# Side-chain replacements in a minibinder against an Impact N-terminal domain

The target is a bacterial Impact N-terminal domain-containing protein.

Target sequence: MSEKKPYLLPAGPARTEIRVVNSRFIASAGPARTVEEARAFIEAARAEFADATHNVPGFVIGYPPSVITHYSDDGEPSGTAGRPVLAVLQGSGLGDVVVVITRYFGGTKLGTGGLVRAYTEATQEVLRILPRAHRILTHSVMLAIPYSYLERVRLLAPAHQGLILDEDFGADVTLSLRFPIEALEGFQTALGELTRGSVLAEIIEANTETLMPVDQSD

Starting binder sequence: MTEEEKEELKEIIVDELNEGQAYFDGFPGGDDDDEDDYFEVEIDNENAPEFINELLDLKFEFIDIIDDPDTDMTAEEILKEFKKRYNKLMEKYQ

Modelled complex:
């Protein structure tokens, strides 16, 4: 029996631009957990690019079996712009994602095939560079270390799937970190070995569902 | 084919594939540009991304066939082959 696929979503925004014939296609993508957030993203793009010929949106909120989808052709011929954007989103396996493709018309009509290809490629390109995350259970921890340990802990934390959230430089260095719940024990053991038992990370927030970055793969 | 005939054939093929996408994702085909036009759907198919990506591939394969100056096929033959491939794809994901 196959395992469930990870719940993948954007970790942050991305933007790219392609040029097709004389038209410019600027692709803006980002996270949106609700329809209201997606609408805000779309409105921000429309405000930024108010002079563009078209601002074509698409979004997918949530994950199967229950999703909310949206697209608009924004004045392009029916089915040539928004449908391609949505198709790329649906094919990506991402949830909680919104995209706006902004077109500055370059004086040459692209035809049906040209439009479908341009909107598809613009969306694919921005999704290729979009940072990804998954939502998993984590612990947030804090620890204080002498400056002499800082570089070694900076290497140790990612080696145990930890994310450094903040570094505060005082008499000692105070680090705020986040770990997947199953990874923290290994980090604590390694930290103890590194510091000869003098430092233990303190859990400040336990069992919290958070976003953790993942590598982007094609 | 003339450029006008090529455009018409592409429109037919794109419309058919958009209908397949709409059928699969439960989206009723409202293509209005209104910002309030969104739909809550239930998609209970773990193969949805694979299916959608195959639809995209089929779309561009046939757009390329239509635009290829060396194509031996008539418009009627292209449509017949497209419908054969499209039906096979829909059957695969049924």
């Amino acid at each position: 029996m196959s395992e469930k696929k990870p719940y993948l979503l954007p970790a942050g925004p991305a933007r790219t631009e392609i040029r097709v014939v004389n038209s410019r296609f600027i692709a803006s993508a980002g996270p949106a957990r609700t329809v209201e957030e997606a609408r805000a993203f779309i409105e921000a793009a429309r405000a930024e690019f108010a002079d563009a010929t078209h601002n074509v949106p698409g979004f997918v909120i949530g994950y199967p079996p229950s999703v909310i989808t949206h697209y608009s052709d924004d004045g392009e011929p029916s089915g040539t712009a928004g449908r391609p954007v949505l198709a790329v989103l649906q094919g990506s396996g991402l949830g909680d994602v919104v995209v706006v493709i902004t077109r500055y018309f370059g004086g040459t009509k692209l035809g049906t095939g040209g439009l479908v290809r341009a909107y598809t490629e613009a969306t694919q390109e921005v999704l290729r560079i979009l940072p990804r995350a998954h939502r998993i259970l984590t612990h947030s921890v804090m620890l204080a270390i002498p400056y002499s340990y800082l570089e070694r802990v900076r290497l140790l934390a990612p080696a145990h799937q930890g994310l450094i959230l903040d570094e505060d430089f005082g008499a000692d260095v105070t680090l705020s970190l986040r770990f997947p719940i199953e990874a923290l024990e290994g980090f604590q053991t390694a930290l103890g070995e590194l510091t000869r038992g003098s430092v233990l990370a303190e859990i400040i927030e336990a069992n919290t569902e958070t976003l953790m970055p993942v590598d982007q793969s094609d | 084919m003339t450029e006008e005939e090529k455009e018409e054939l592409k429109e037919i093929i794109v419309d058919e594939l958009n209908e397949g996408q709409a059928y699969f994702d439960g989206f009723p085909g409202g293509d209005d540009d209104d910002e309030d036009d969104y739909f809550e759907v239930e998609i209970d198919n773990e193969n949805a991304p694979e299916f959608i990506n195959e639809l995209l591939d089929l779309k561009f394969e046939f757009i390329d066939i239509i635009d290829d100056p060396d194509t031996d096929m008539t418009a009627e033959e292209i449509l017949k082959e497209f419908k054969k491939r499209y039906n096979k794809l829909m059957e695969k994901y049924q």

All structures and binding effects described here are computed predictions, not measurements.

## 1. Pro49Ser

The binder's Pro49, in its second helix, rests against target Gly91. Is Pro49Ser predicted to hold the target more firmly than the starting design does?

No, about as firmly, so Pro49 stays. Serine keeps the contact and hydrogen-bonds to that glycine's backbone, but the bond may only repay the cost of shedding water.

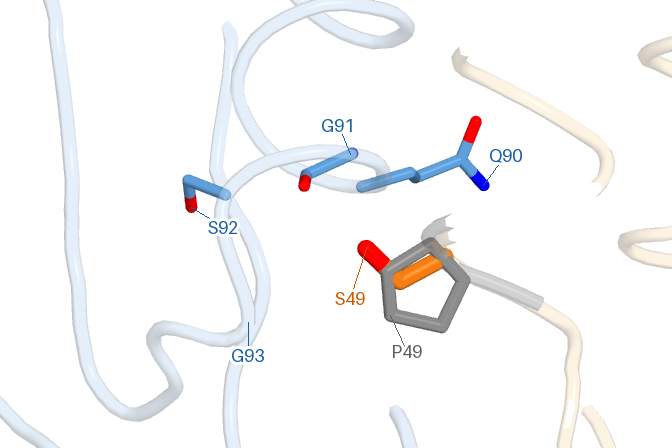
Pro49Ser beside target Gln90, Gly91, Ser92 and Gly93, with the old side chain gray, the new one orange and target residues blue. In every panel, a dashed line is a polar contact in that particular model; the text follows the consensus of the predictions, so the two can differ.

## 2. Lys10Tyr and Asp31Tyr

In the binder's first helix, Lys10 grazes target Thr112 and Gly113. Its loop residue Asp31 lies against target Tyr71, near the like-charged Asp73. Do Lys10Tyr and Asp31Tyr make a better predicted binder?

No, a worse one, and both are dropped. Tyr10 settles on Thr112 and Gly113, while Tyr31 finds no lasting partner. Binder Asp67 gains a salt bridge to target Arg117, but binder Pro49, Phe60 and Ile63 lose packing, which may outweigh the gains.

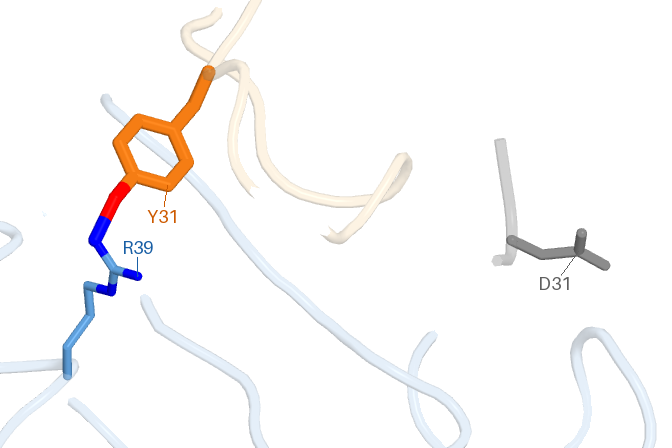
Asp31Tyr with target Arg39, the old binder superimposed on the new pose.

## 3. Glu11Gln

The binder's Glu11, in the first helix, leans on target Thr112. How does Glu11Gln fare in the prediction: better, worse or equivalent?

Worse, so Glu11 stays. Glutamine removes the charge and trades packing for a hydrogen bond to Thr112. That exchange does not clearly explain the decline.

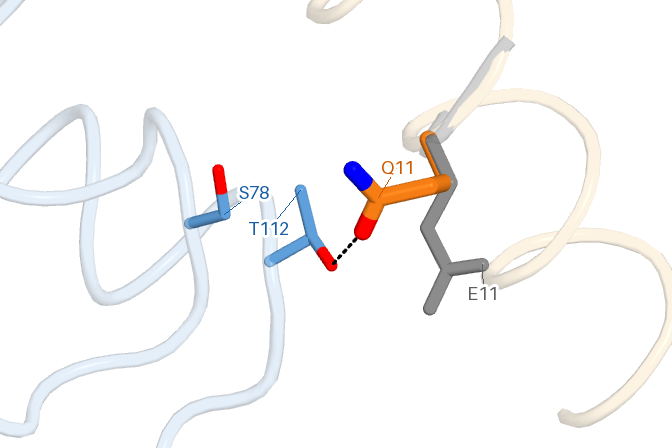
Glu11Gln with target Ser78 and Thr112.

## 4. Phe27Ala

The binder's loop residue Phe27 lies against target Tyr71. Which word fits the predicted binding of Phe27Ala: stronger or weaker?

Neither; it is about equal, and Phe27 stays. The aromatic contact disappears, and the backbone of Ala27 hydrogen-bonds to target Arg83. Either the ring contributes little here or the new bond compensates.

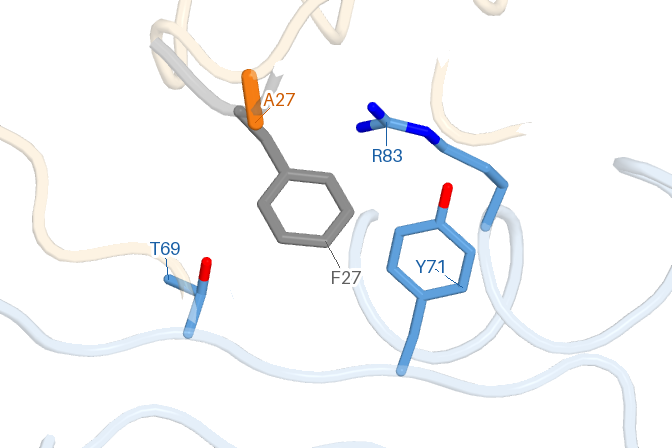
Phe27Ala with target Thr69, Tyr71 and Arg83.

## 5. Asp36Trp and Glu40Asn

The binder's loop residue Asp36 forms a salt bridge with target Arg39, and its strand residue Glu40 touches target Ile68. With Asp36Trp and Glu40Asn, is predicted binding increased, decreased or unchanged?

Decreased, and neither is kept. Trp36 spreads over target Arg39, Ile42, Glu43 and His70, and Asn40 still touches Ile68. However, the salt bridge is gone and binder Tyr38 leaves Arg39. The added bulk may not repay these losses, though either replacement could be responsible.

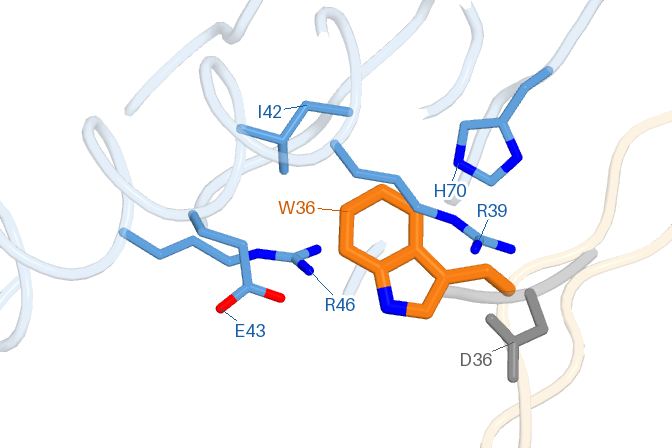
Asp36Trp with target Arg39, Ile42, Glu43, Arg46 and His70.

## 6. Ile52Gln and Ile63Met

In the binder's second helix, Ile52 covers target Ala87, Gln90 and Gly91, while Ile63 meets target Gly113. Are Ile52Gln and Ile63Met expected to improve or worsen binding?

They are predicted to worsen it greatly and are discarded. Met63 extends to target Val116, but Gln52 retains only Gln90, and binder Ile43 slips off target Val67. A polar amide plausibly suits the alanine and glycine surface poorly, although this candidate cannot separate the two replacements.

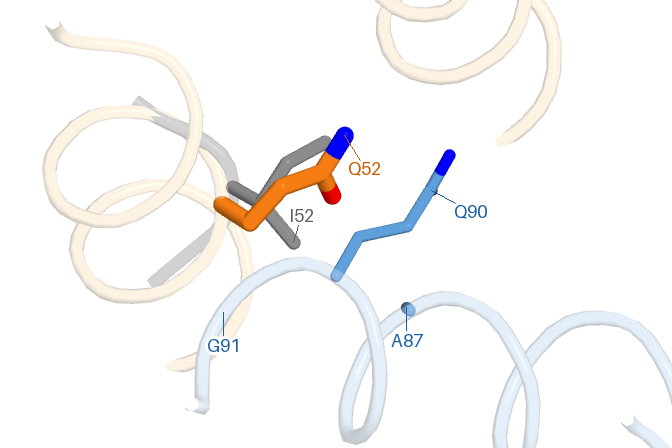
Ile52Gln with target Ala87, Gln90 and Gly91.

## 7. Val41Phe

The binder's strand residue Val41 pairs with target Val67 through backbone hydrogen bonds and also packs against it. Is Val41Phe predicted to hold the target more firmly than the best design so far does?

Yes, more firmly, and it becomes the best design so far. Surprisingly, Phe41 has no persistent target contact. The binder repositions: its Lys10 meets target Thr112, and the backbones of its Phe24 and Asp25 bond to target Gln90 and Thr69, respectively, while its Tyr38 loses several contacts. Any benefit seems indirect.

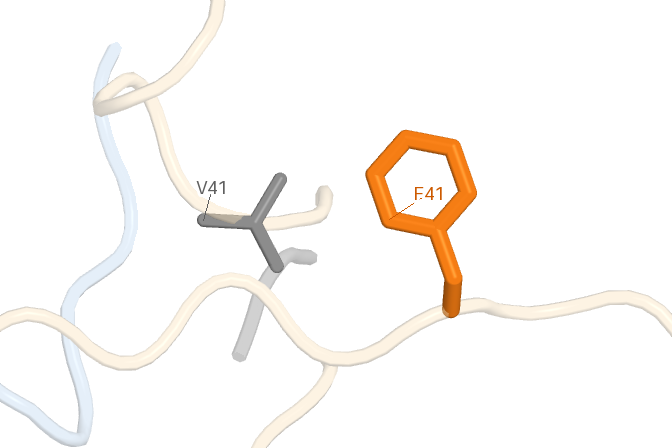
Val41Phe with the old binder superimposed on the new pose and no target residue near enough to draw.

## 8. Asp25Glu

The binder's Asp25, in the first helix, forms a salt bridge with target Arg83, a hydrogen bond to Gln90 and a backbone bond to Thr69. Does Asp25Glu make a better predicted binder?

No, a far worse one, so it is dropped. The longer side chain keeps Arg83 and Gln90, but the pose moves and the backbone bonds from binder positions 24 and 25 vanish. Binder Asp32 also approaches the like-charged target Asp73, while binder Asp36 pairs with target Arg39. The rearrangement as a whole may be the cost.

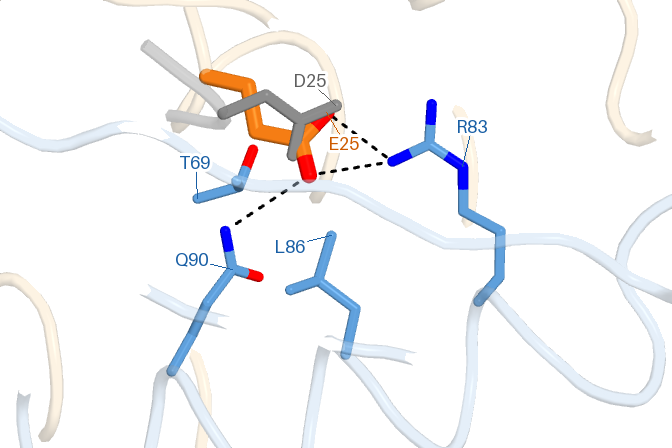
Asp25Glu with target Thr69, Arg83, Leu86 and Gln90.

## 9. Pro28Asp and Asp32Met

In the binder's loop, Pro28 only brushes target Ile68, and Asp32 has no regular partner. Is the candidate with Pro28Asp and Asp32Met predicted to be better, worse or equivalent?

Far worse, and both are discarded. The pose changes, Met32 reaches target Tyr71, and Asp28 makes no lasting contact. These contacts explain little. Replacing a rigid proline with another acid might unsettle this already acidic loop.

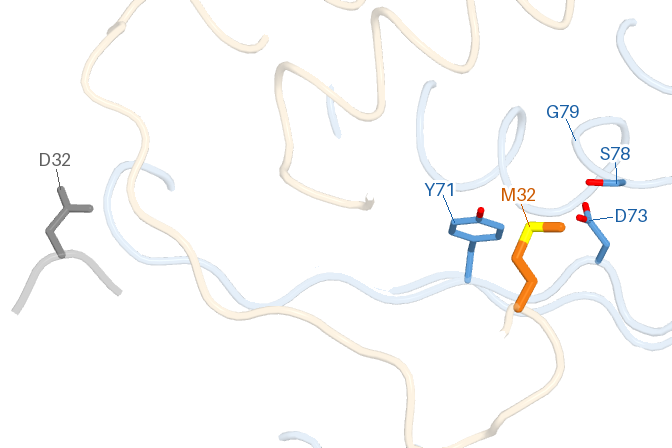
Asp32Met with target Tyr71, Asp73, Ser78 and Gly79, the old binder superimposed on the new pose.

## 10. Asp25Phe and Ile43Tyr

The binder's Asp25 bonds to target Thr69, Arg83 and Gln90, while its strand residue Ile43 makes only glancing contact with target Pro65. With Asp25Phe and Ile43Tyr, is predicted binding stronger or weaker?

Stronger. Both join Phe41 in the best design so far. Phe25 gives up the polar bonds and lies against Gln90. Tyr43 packs against target Pro64 and Val67 and pairs its backbone with Pro65. In the shifted pose, binder Phe27 reaches target Arg83 and binder Asn45 reaches Pro64.

An aromatic ring should suit the nonpolar proline and valine surface, but neither replacement can take sole credit. The Arg83 salt bridge and the Thr69 bond from position 25 both appear dispensable.

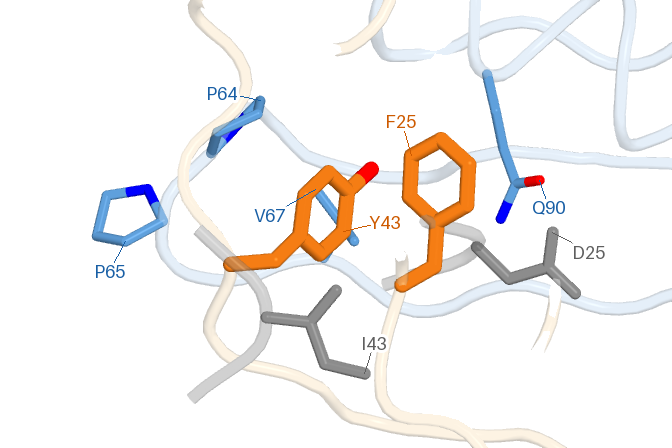
Asp25Phe and Ile43Tyr with target Pro64, Pro65, Val67 and Gln90, the old binder superimposed on the new pose.

## 11. Gln21Arg and Tyr38Ala

The binder's Gln21, in the first helix, touches target Ala87 and hydrogen-bonds to Gln90. Its loop residue Tyr38 nestles among target Val35, Arg39, Phe59 and His70, also bonding to Arg39. Do Gln21Arg and Tyr38Ala leave predicted binding increased, decreased or unchanged?

Sharply decreased, and neither is kept. Ala38 retains only Phe59. Arg21 preserves the glutamine's contacts but brings positive charge near target Arg83, and binder Asn18 loses its hydrogen bonds to target Gly79 and Arg83. Lost aromatic packing and charge repulsion are both plausible causes.

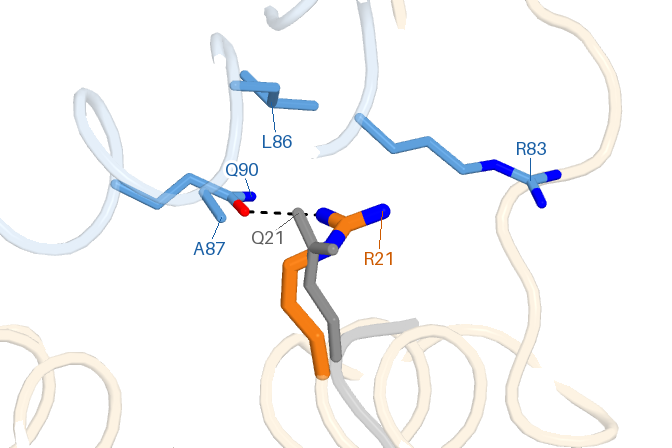
Gln21Arg with target Arg83, Leu86, Ala87 and Gln90.

## 12. Asp37Gly

The binder's loop residue Asp37 hydrogen-bonds through its backbone to target His70. Is Asp37Gly expected to improve or worsen binding?

Neither; it looks neutral, and Asp37 stays. Gly37 has no consistent target contact, suggesting that this position contributes little.

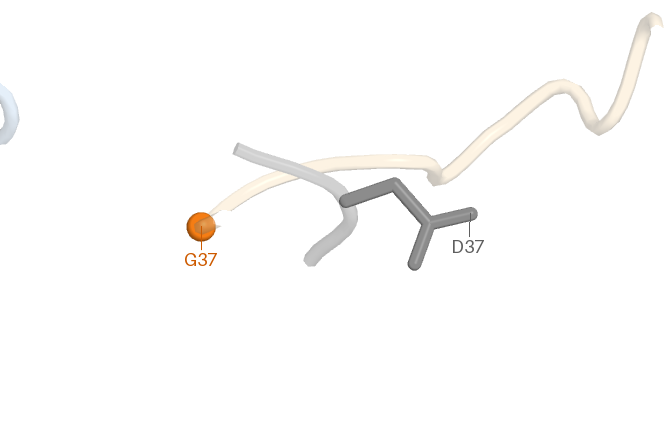
Asp37Gly with the old binder superimposed on the new pose and no target residue near enough to draw.

## 13. Phe41Val

In the current pose, the binder's Phe41 pairs its backbone with target Val67. Is Phe41Val predicted to hold the target more firmly than the best design so far does?

No, about as firmly, so Phe41 stays. Valine preserves the pairing, and small gains appear nearby, including binder Glu42 against target Ser66. The earlier advantage of phenylalanine apparently fades once Phe25 and Tyr43 are present.

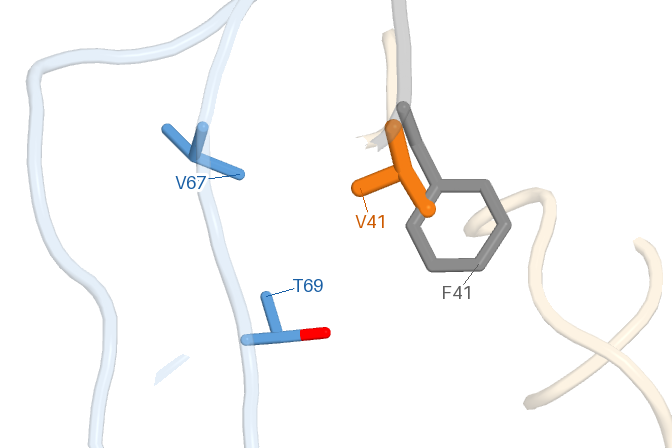
Phe41Val with target Val67 and Thr69.

## 14. Asp37Gly and Phe41Val

The binder's Asp37 and Phe41 make backbone bonds to target His70 and Val67, respectively. Do Asp37Gly and Phe41Val together make a better predicted binder?

No, it is much the same, and neither is adopted. Both backbone bonds survive this time. Such bonds need no particular side chain, which may explain the tolerance.

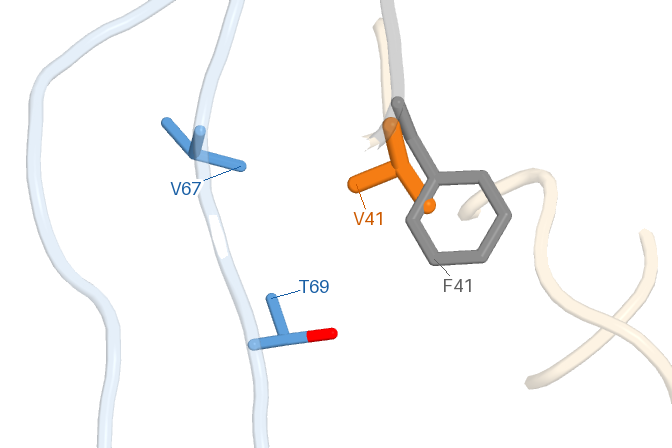
Phe41Val, in the candidate also carrying Asp37Gly, with target Val67 and Thr69.

## 15. Glu11Arg

The binder's Glu11 still rests on target Thr112. Is Glu11Arg predicted to be better, worse or equivalent?

Equivalent, so Glu11 stays. Arginine leaves Thr112 and hydrogen-bonds to the backbone of target Ser78. Neither negative charge nor threonine packing seems essential in this design, so the earlier decline with glutamine remains unexplained.

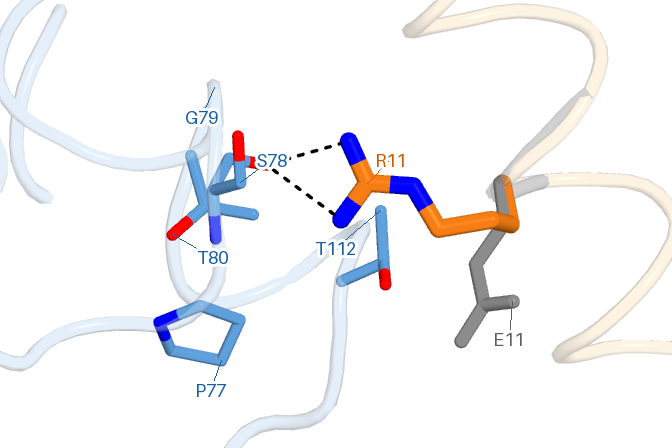
Glu11Arg with target Pro77, Ser78, Gly79, Thr80 and Thr112.

## 16. Asp32Met

The binder's Asp32 now lies against target Tyr71, near the like-charged Asp73. Is predicted binding with Asp32Met stronger or weaker?

Neither; it is about equal, and Asp32 stays. Methionine keeps the Tyr71 contact and removes the charge conflict, which may be weak in a flexible loop. This casts suspicion on Pro28Asp in candidate 9, although the surrounding design differs.

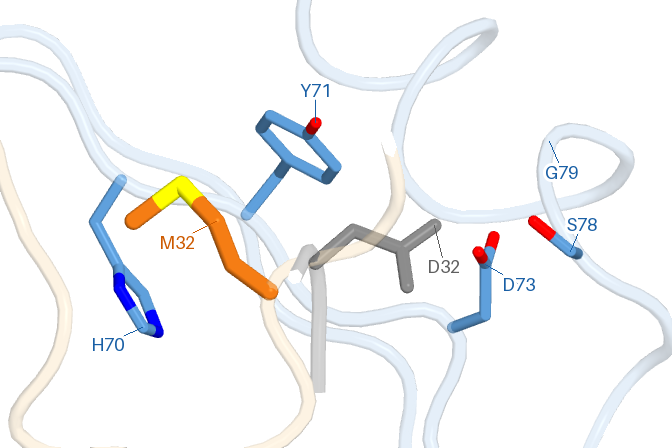
Asp32Met with target His70, Tyr71, Asp73, Ser78 and Gly79.

## What the target wants from a binder

The best design overall is candidate 10, carrying Asp25Phe, Val41Phe and Ile43Tyr. It is predicted to bind far better than the starting design, with a confidently modelled interface.

Final binder sequence: MTEEEKEELKEIIVDELNEGQAYFFGFPGGDDDDEDDYFEFEYDNENAPEFINELLDLKFEFIDIIDDPDTDMTAEEILKEFKKRYNKLMEKYQ

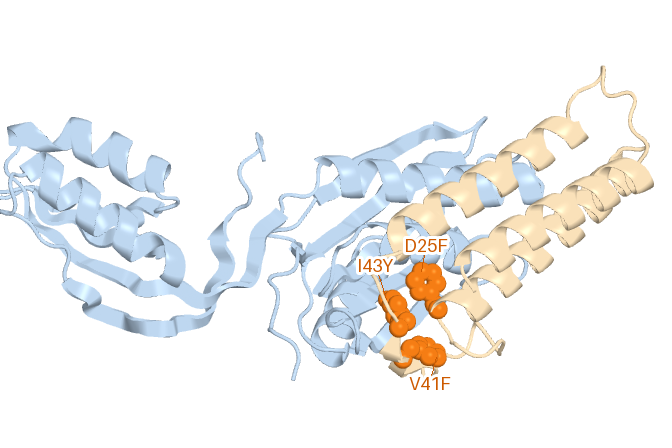
The final complex, with the target pale blue, the binder pale orange and side chains that differ from the start as orange spheres.

The predictions favor a binder strand whose positions 39, 41 and 43 pair with the backbone of target Thr69, Val67 and Pro65. Position 41 accepts valine or phenylalanine in the final setting. Aromatic residues flank this pairing: binder Tyr38 by target Val35, Arg39, Phe59 and His70, and binder Tyr43 over target Pro64 and Val67. Tyr43 is favored together with binder Phe25 against target Gln90.

The modelled helices supply neutral polar side chains, binder Asn18 and Gln21, near target Arg83 and Gln90. They also place nonpolar Ile52 over target Ala87 and Gly91, and nonpolar Val14, Leu56, Phe60 and Ile63 along the target helix from Thr112 to Thr120. Binder Asp64 pairs with target Arg117. None of these helix contacts is tested singly.

The predictions disfavor glutamine at binder position 11 and glutamate at 25. With less certainty, since each comes from a paired replacement, they argue against a polar residue at 52, positive charge at 21, trimming Tyr38 or replacing Pro28 with an acid. Added bulk or an extra hydrogen bond does not by itself improve predicted binding.